# A minibinder at the sheet edge and flanking helices of an acyltransferase

The target is an acyltransferase from the Terrabacteria group, possibly one domain of it: MVIATGVNNPENYKDDWDSIVKNLPKGHHMILVTPYEGDKTKETYAIVEKAAAYMRELAEKTPYITIADWNQVAKEHPEIWAGTDQVHFGSESSTIEAGAKLYADTIATALQTAQDKPVKSK

The starting design is an 89-residue minibinder: GVDPNRVPIIVPINARDGVDEIVRALRKLPNIAIVRFEGGRFRVLASSDPDAFKDSKEYTLREVVELADRYGLNLIIIAENPAEAMASN

The site centres on a target strand running from H29 to V33, with one helix carrying D16, I20 and N23 and another carrying Y103, I107 and L111. The binder lays its first strand beside the target strand, its first helix against the Y103 helix, and its third helix against I20. All structures and outcomes described here are computed, and none has been measured. Each trial makes one substitution in the baseline, the best design so far.

## The third helix, the loops and the first strand

In trial 1, the binder carrying M86S is predicted to underperform the baseline. M86, in the binder's third helix, rests on target I20 and N23. Serine keeps only I20, and binder V65 also loses target P25. A small polar side chain probably covers this surface less well than a long, flexible methionine.

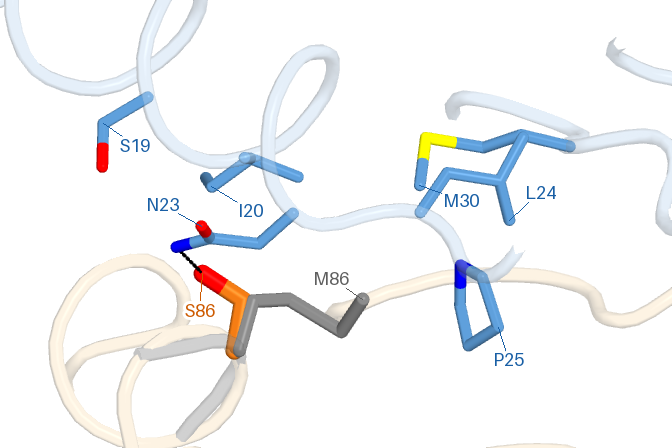
M86S near target I20 and N23, with the old side chain in gray, the new one in orange and target residues in blue. Here and below, any dashes link polar atoms that lie close in one sampled model; a bond that most other predictions lack is treated as absent in the text.

When it comes to D17M, in trial 2, predicted binding stays about where it was. The aspartate, in a binder loop, lies against target H88, whereas methionine reaches Y103. Trading one contact for another brings no evident gain, so the baseline is kept.

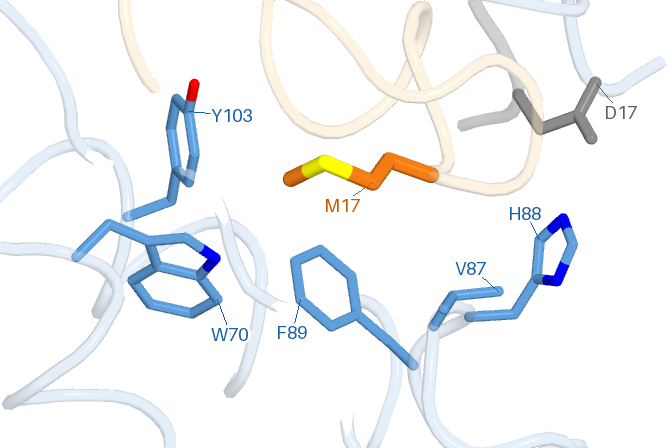
D17M near target H88 and Y103, with the old binder laid onto the new pose.

In trial 3, N81Q, in the loop before the binder's third helix, strongly disfavors predicted binding. N81 has no steady contact with the target, yet the glutamine variant cannot be placed with confidence. Contacts do not explain this, though the asparagine may help shape its own loop.

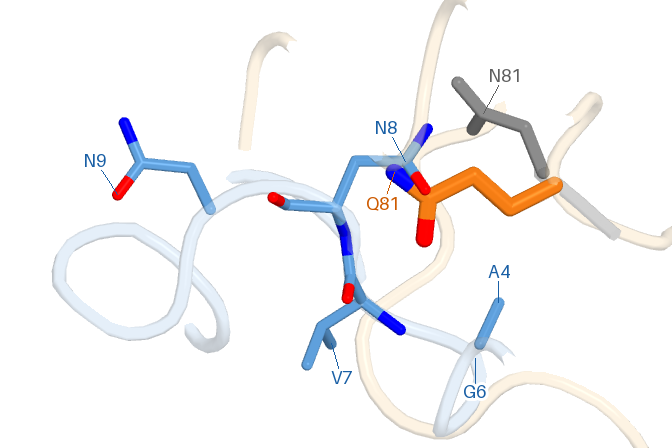
N81Q near target G6, V7 and N8, with the variant laid onto the earlier design's pose.

Computed binding after V11I, in trial 4, remains comparable. Valine and isoleucine both only graze target V33 from the binder's first strand. The pose shifts, but the extra carbon finds no new partner, and V11 stays.

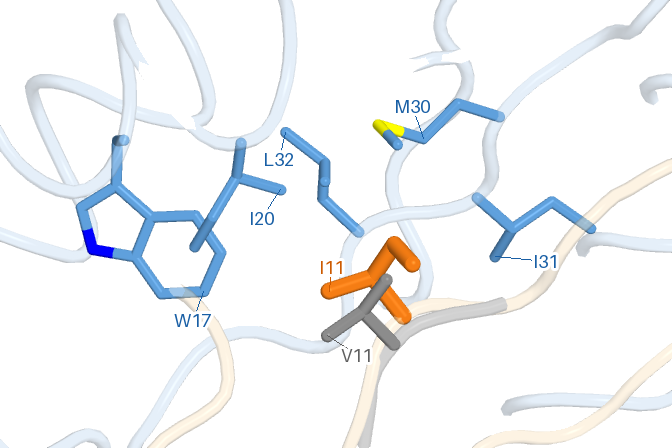
V11I beside target M30, I31 and L32.

Once M86N is introduced in trial 5, the predicted interaction weakens sharply. Like serine, asparagine holds target I20 and loses N23. The binder also moves: its R6 loses a hydrogen bond to the backbone of target K117, its P8 leaves L111, and its V65 leaves H28. Both shorter, polar replacements fare badly, suggesting that methionine's nonpolar reach helps seat the binder.

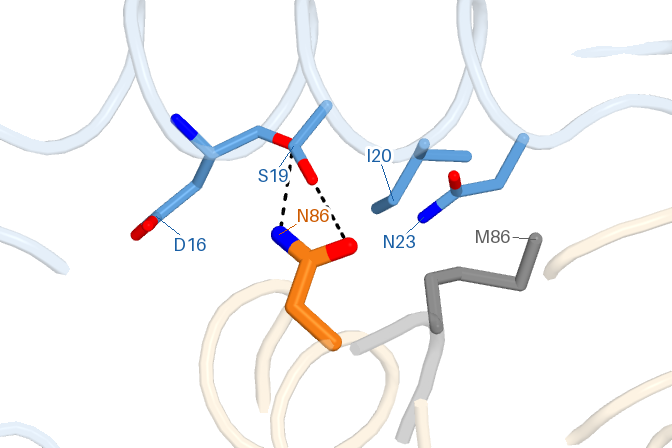
M86N near target I20 and N23, with the old binder laid onto the new pose.

In trial 6, the binder carrying L29S is expected to bind less well than the baseline. L29, in the loop after the binder's first helix, packs against target A108, while serine makes no lasting contact. Alanine leaves room for a bulky nonpolar neighbour, and serine is probably too small to fill it.

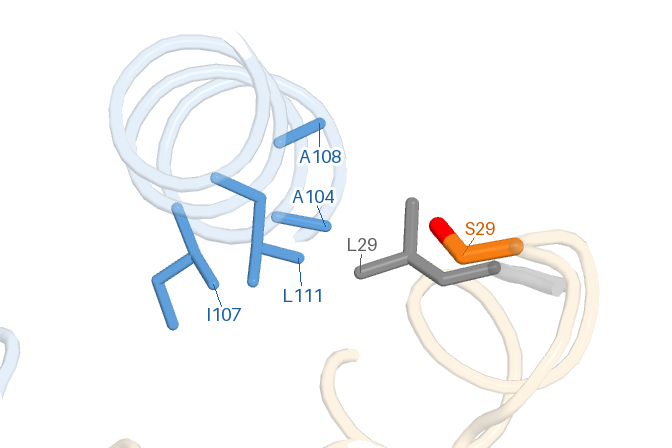
L29S near target A104, I107, A108 and L111.

With N81G, in trial 7, predicted binding gets much worse. Again a binder position with no steady target contact yields a variant with no reliable pose. Since both lengthening and removing the side chain are costly, asparagine's particular geometry may support the binder's local structure, although the contacts cannot confirm it.

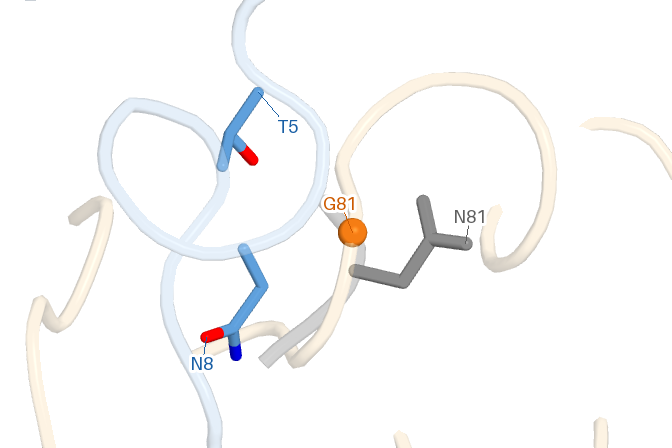
N81G near target T5 and N8.

## Around the target's H28 and H88 loops

In trial 8, V65E, in the binder's second helix, disfavors predicted binding. Glutamate keeps valine's contacts with target P25 and H28 and adds a hydrogen bond to H28. Elsewhere, binder V7 gains target H29 and I31, and binder I9 replaces P8 against L111. These gains do not account for the decline. One possibility is that stripping water from a carboxylate beside a proline ring costs more than the hydrogen bond repays.

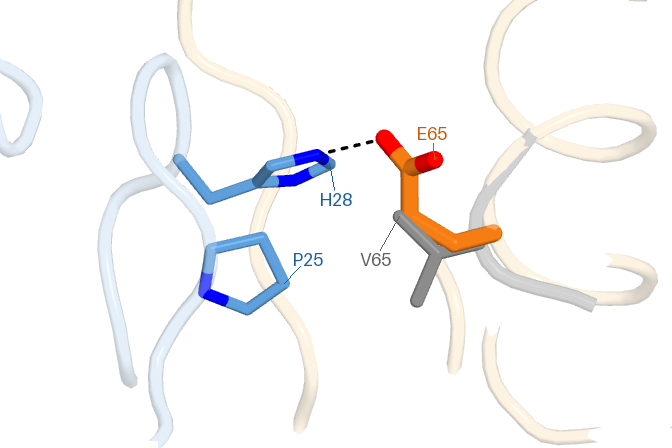
V65E beside target P25 and H28.

Modelled binding after D17A, in trial 9, remains comparable. Alanine only brushes target H88, against which the binder's aspartate packs. Together with the methionine result, this suggests that neither the charge nor that contact contributes much. The baseline is still the starting design.

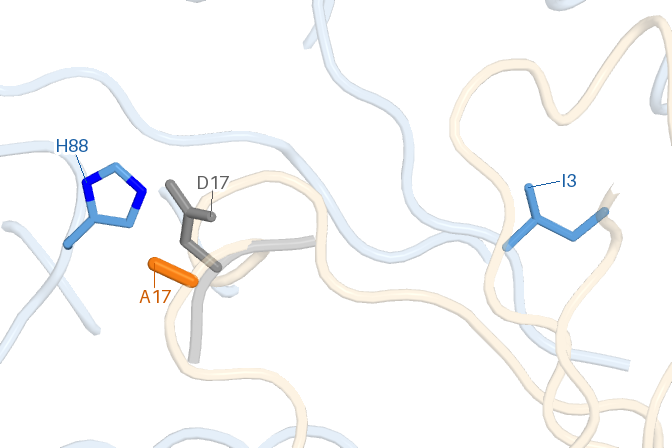
D17A near target I3 and H88.

Once G18R is introduced in trial 10, the predicted interaction strengthens. The glycine, in a binder loop, has no steady target contact. Arginine packs against target F89 and I96 and hydrogen-bonds to the backbone of F89 and G90, while binder D69 gains a contact with H28. Arginine plausibly suits this spot because its long stem can lie on nonpolar groups while its tip donates hydrogen bonds to backbone carbonyls. G18R joins the baseline.

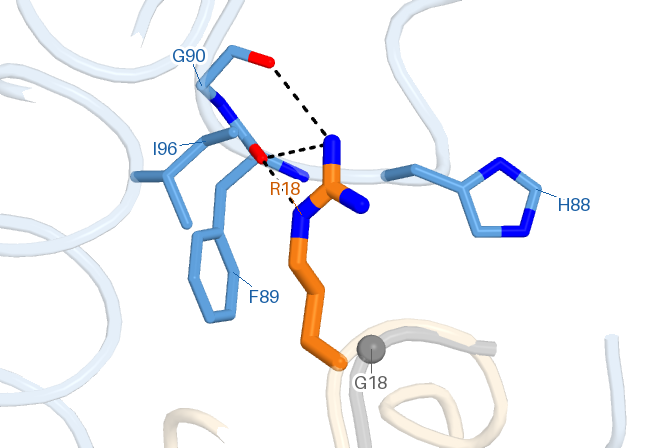
G18R near target H88, F89, G90 and I96.

## The surface around target Y103

In trial 11, the binder carrying A15E is predicted to match the new baseline. A15, in the binder's first strand, has no steady partner, and glutamate reaches out to hydrogen-bond with target W70. That bond may be worth little more than the bonds to water it replaces, and the substitution is not kept.

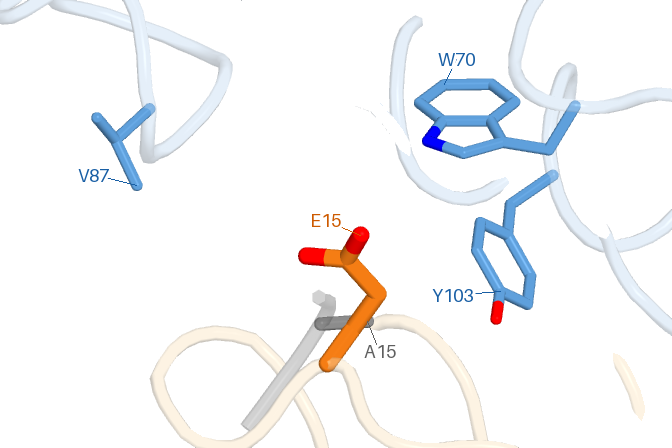
A15E near target W70, V87 and Y103.

When it comes to L26D, in trial 12, predicted binding gets far worse. L26, in the binder's first helix, sits on target A104 and I107, and aspartate holds neither. The pose shifts and binder L29 takes over those residues, while binder D17, E21 and I22 lose target H88, I96 and F89, respectively. The likely cause is a short, charged side chain facing a nonpolar patch that offers it no partner.

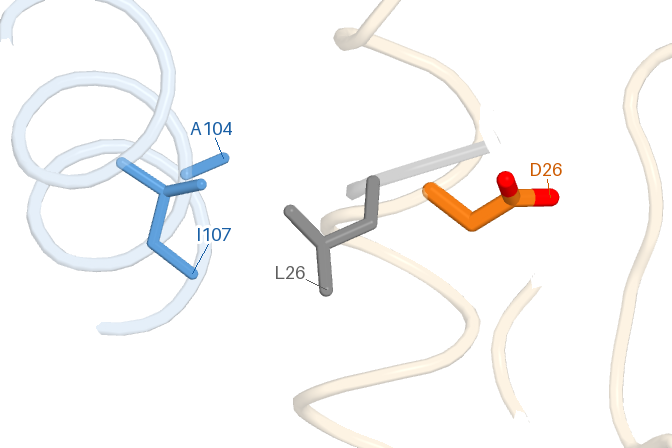
L26D beside target A104 and I107.

In trial 13, A15V has a neutral influence on computed binding. Valine just reaches target Y103, where the binder's alanine has no steady contact. With both charged and nonpolar replacements making little difference, this position appears permissive, and A15 stays.

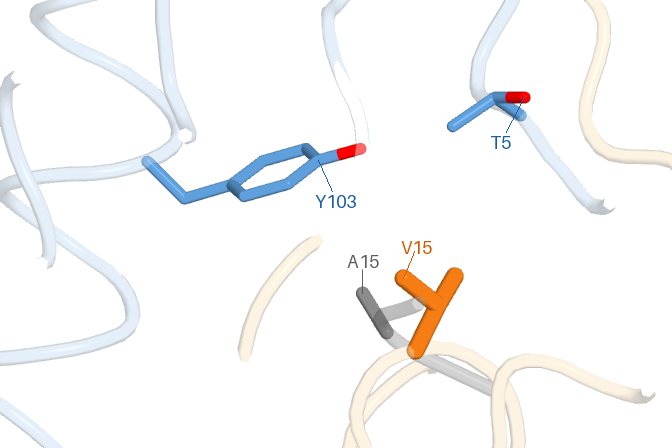
A15V near target T5 and Y103.

## The binder's first strand and its surroundings

Predicted binding after I13M, in trial 14, remains comparable. In the baseline, this binder strand residue packs on target A4 and P35. Methionine instead skims I3 through G6 and Y103, and binder D69 loses target H28. Several light contacts seem to serve about as well as the firmer ones, and I13 is retained.

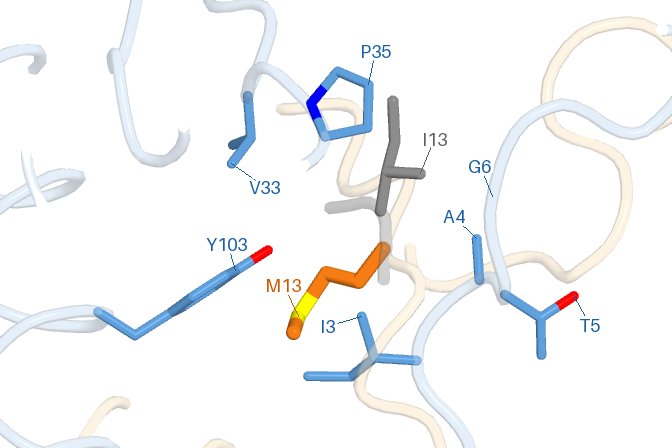
I13M among target I3, A4, T5, G6, P35 and Y103.

Once V2I is introduced in trial 15, the modelled interaction persists at about the same strength. V2, near the binder's amino terminus, grazes target Q115, and isoleucine has no steady contact in the shifted pose. The position is probably too peripheral to matter, so the baseline stands.

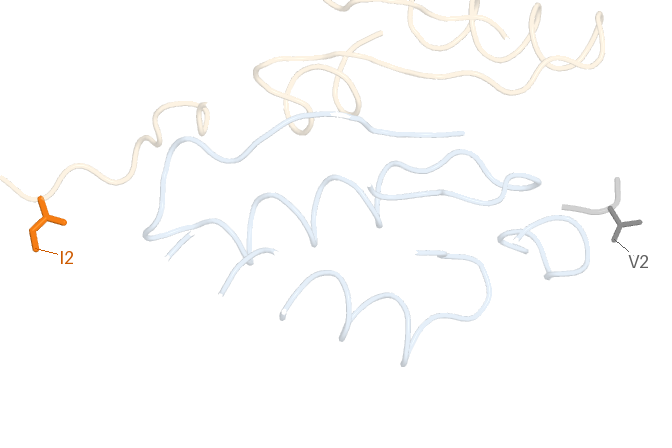
V2I, with the old binder laid onto the new pose and no target residue close enough to be drawn.

In trial 16, the binder carrying R16L is expected to bind about as well as the baseline. The loop arginine lies against target V2. Leucine gives up that contact, while binder V11 gains one with target M30. The arginine appears dispensable here, but replacing it offers no advantage and it stays.

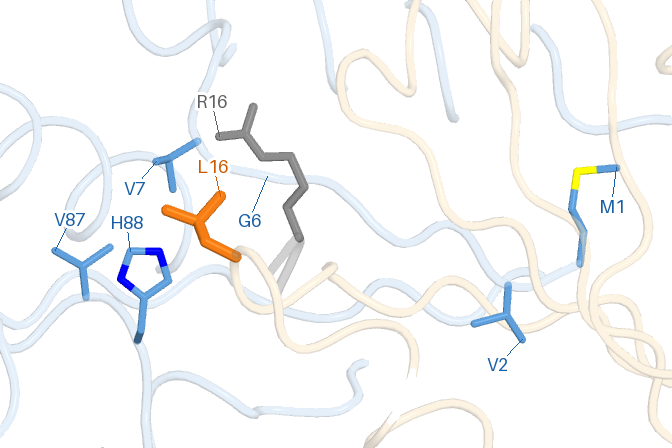
R16L near target M1, V2, V87 and H88.

With D69E, in trial 17, predicted binding stays where it was. D69, in the binder's second helix, packs against target H28 and hydrogen-bonds to it. The longer glutamate keeps only the packing, which suggests that the bond adds little. The substitution is not carried forward.

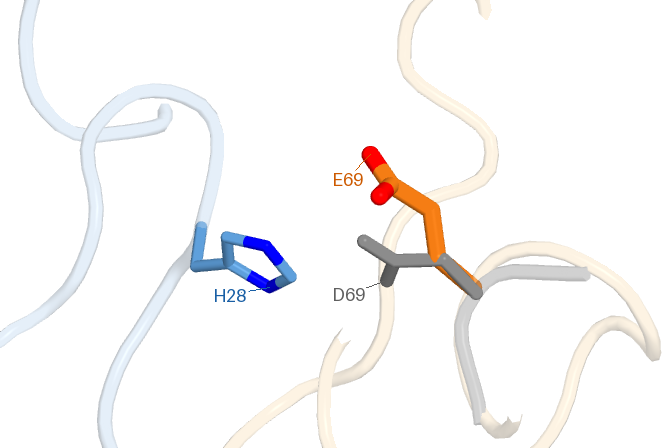
D69E beside target H28.

In trial 18, P12I, within the binder's first strand, favors predicted binding. Proline only brushes target V33 and Y103. Isoleucine packs against W17, M30 and L32, and its backbone hydrogen-bonds to the backbones of I31 and V33. The pose shifts, with binder P8 pairing with the backbone of target H29, V7 reaching Q115 and I9 reaching A114.

Proline lacks the amide hydrogen needed for full strand pairing. Isoleucine supplies it, readily adopts a strand conformation and adds a nonpolar side chain. Both pairing and packing probably contribute, though this trial cannot separate them. P12I joins the baseline.

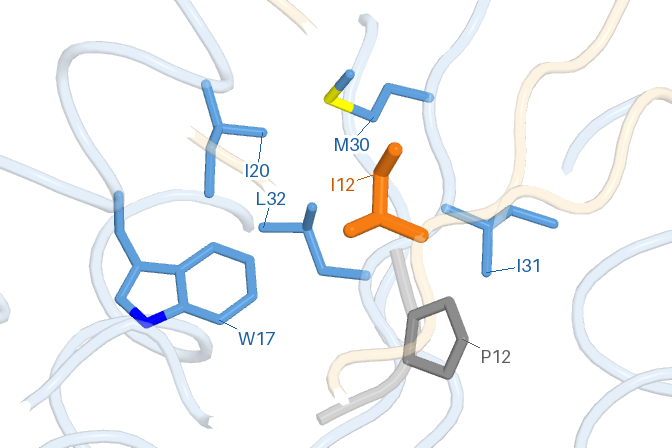
P12I near target W17, M30, I31 and L32, with the old binder laid onto the new pose.

## The assembled interface

The best design overall carries P12I+G18R: GVDPNRVPIIVIINARDRVDEIVRALRKLPNIAIVRFEGGRFRVLASSDPDAFKDSKEYTLREVVELADRYGLNLIIIAENPAEAMASN

It is predicted to bind far better than the starting design, and its interface is modelled with confidence. In this pose, binder R18 forms a salt bridge with target D85 and packs on H88, so its earlier contacts are not the only ones open to it.

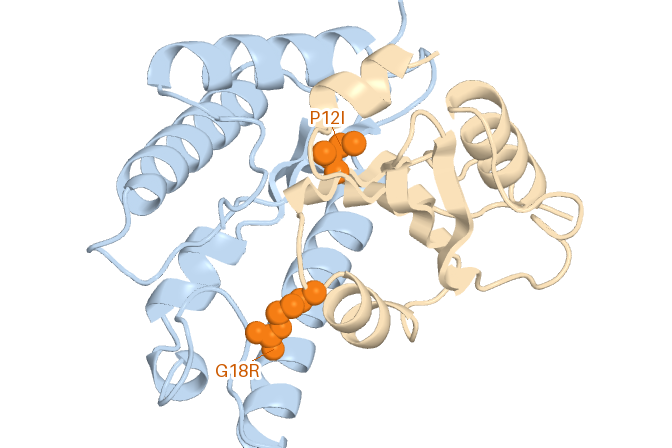
The final complex, with the target in pale blue, the binder in pale orange and the side chains that differ from the start as orange spheres.

## What the target wants from a binder

The predictions favor a binder strand that pairs with the target's backbone at H29, I31 and V33, using binder positions 8, 10 and 12. Nonpolar side chains line this strand in the best model, with isoleucine at 12, in place of proline, covering target W17, M30 and L32.

On either side, they favor nonpolar packing by binder L26 on target A104 and I107, M86 on I20 and N23, and V65 beside H28. Leucine is also preferred to serine at binder position 29, at least in the starting pose. Arginine at 18 reaches the target's H88 loop, and N81 is best preserved despite its lack of steady contact.

The substitutions to avoid, on these predictions, are short polar residues at binder positions 29 and 86, acidic ones at 26 and 65, and glutamine or glycine at 81. Positions 2, 11, 13, 15, 16, 17 and 69 tolerate the changes tried without benefiting, and an added side-chain hydrogen bond does not by itself promise stronger predicted binding.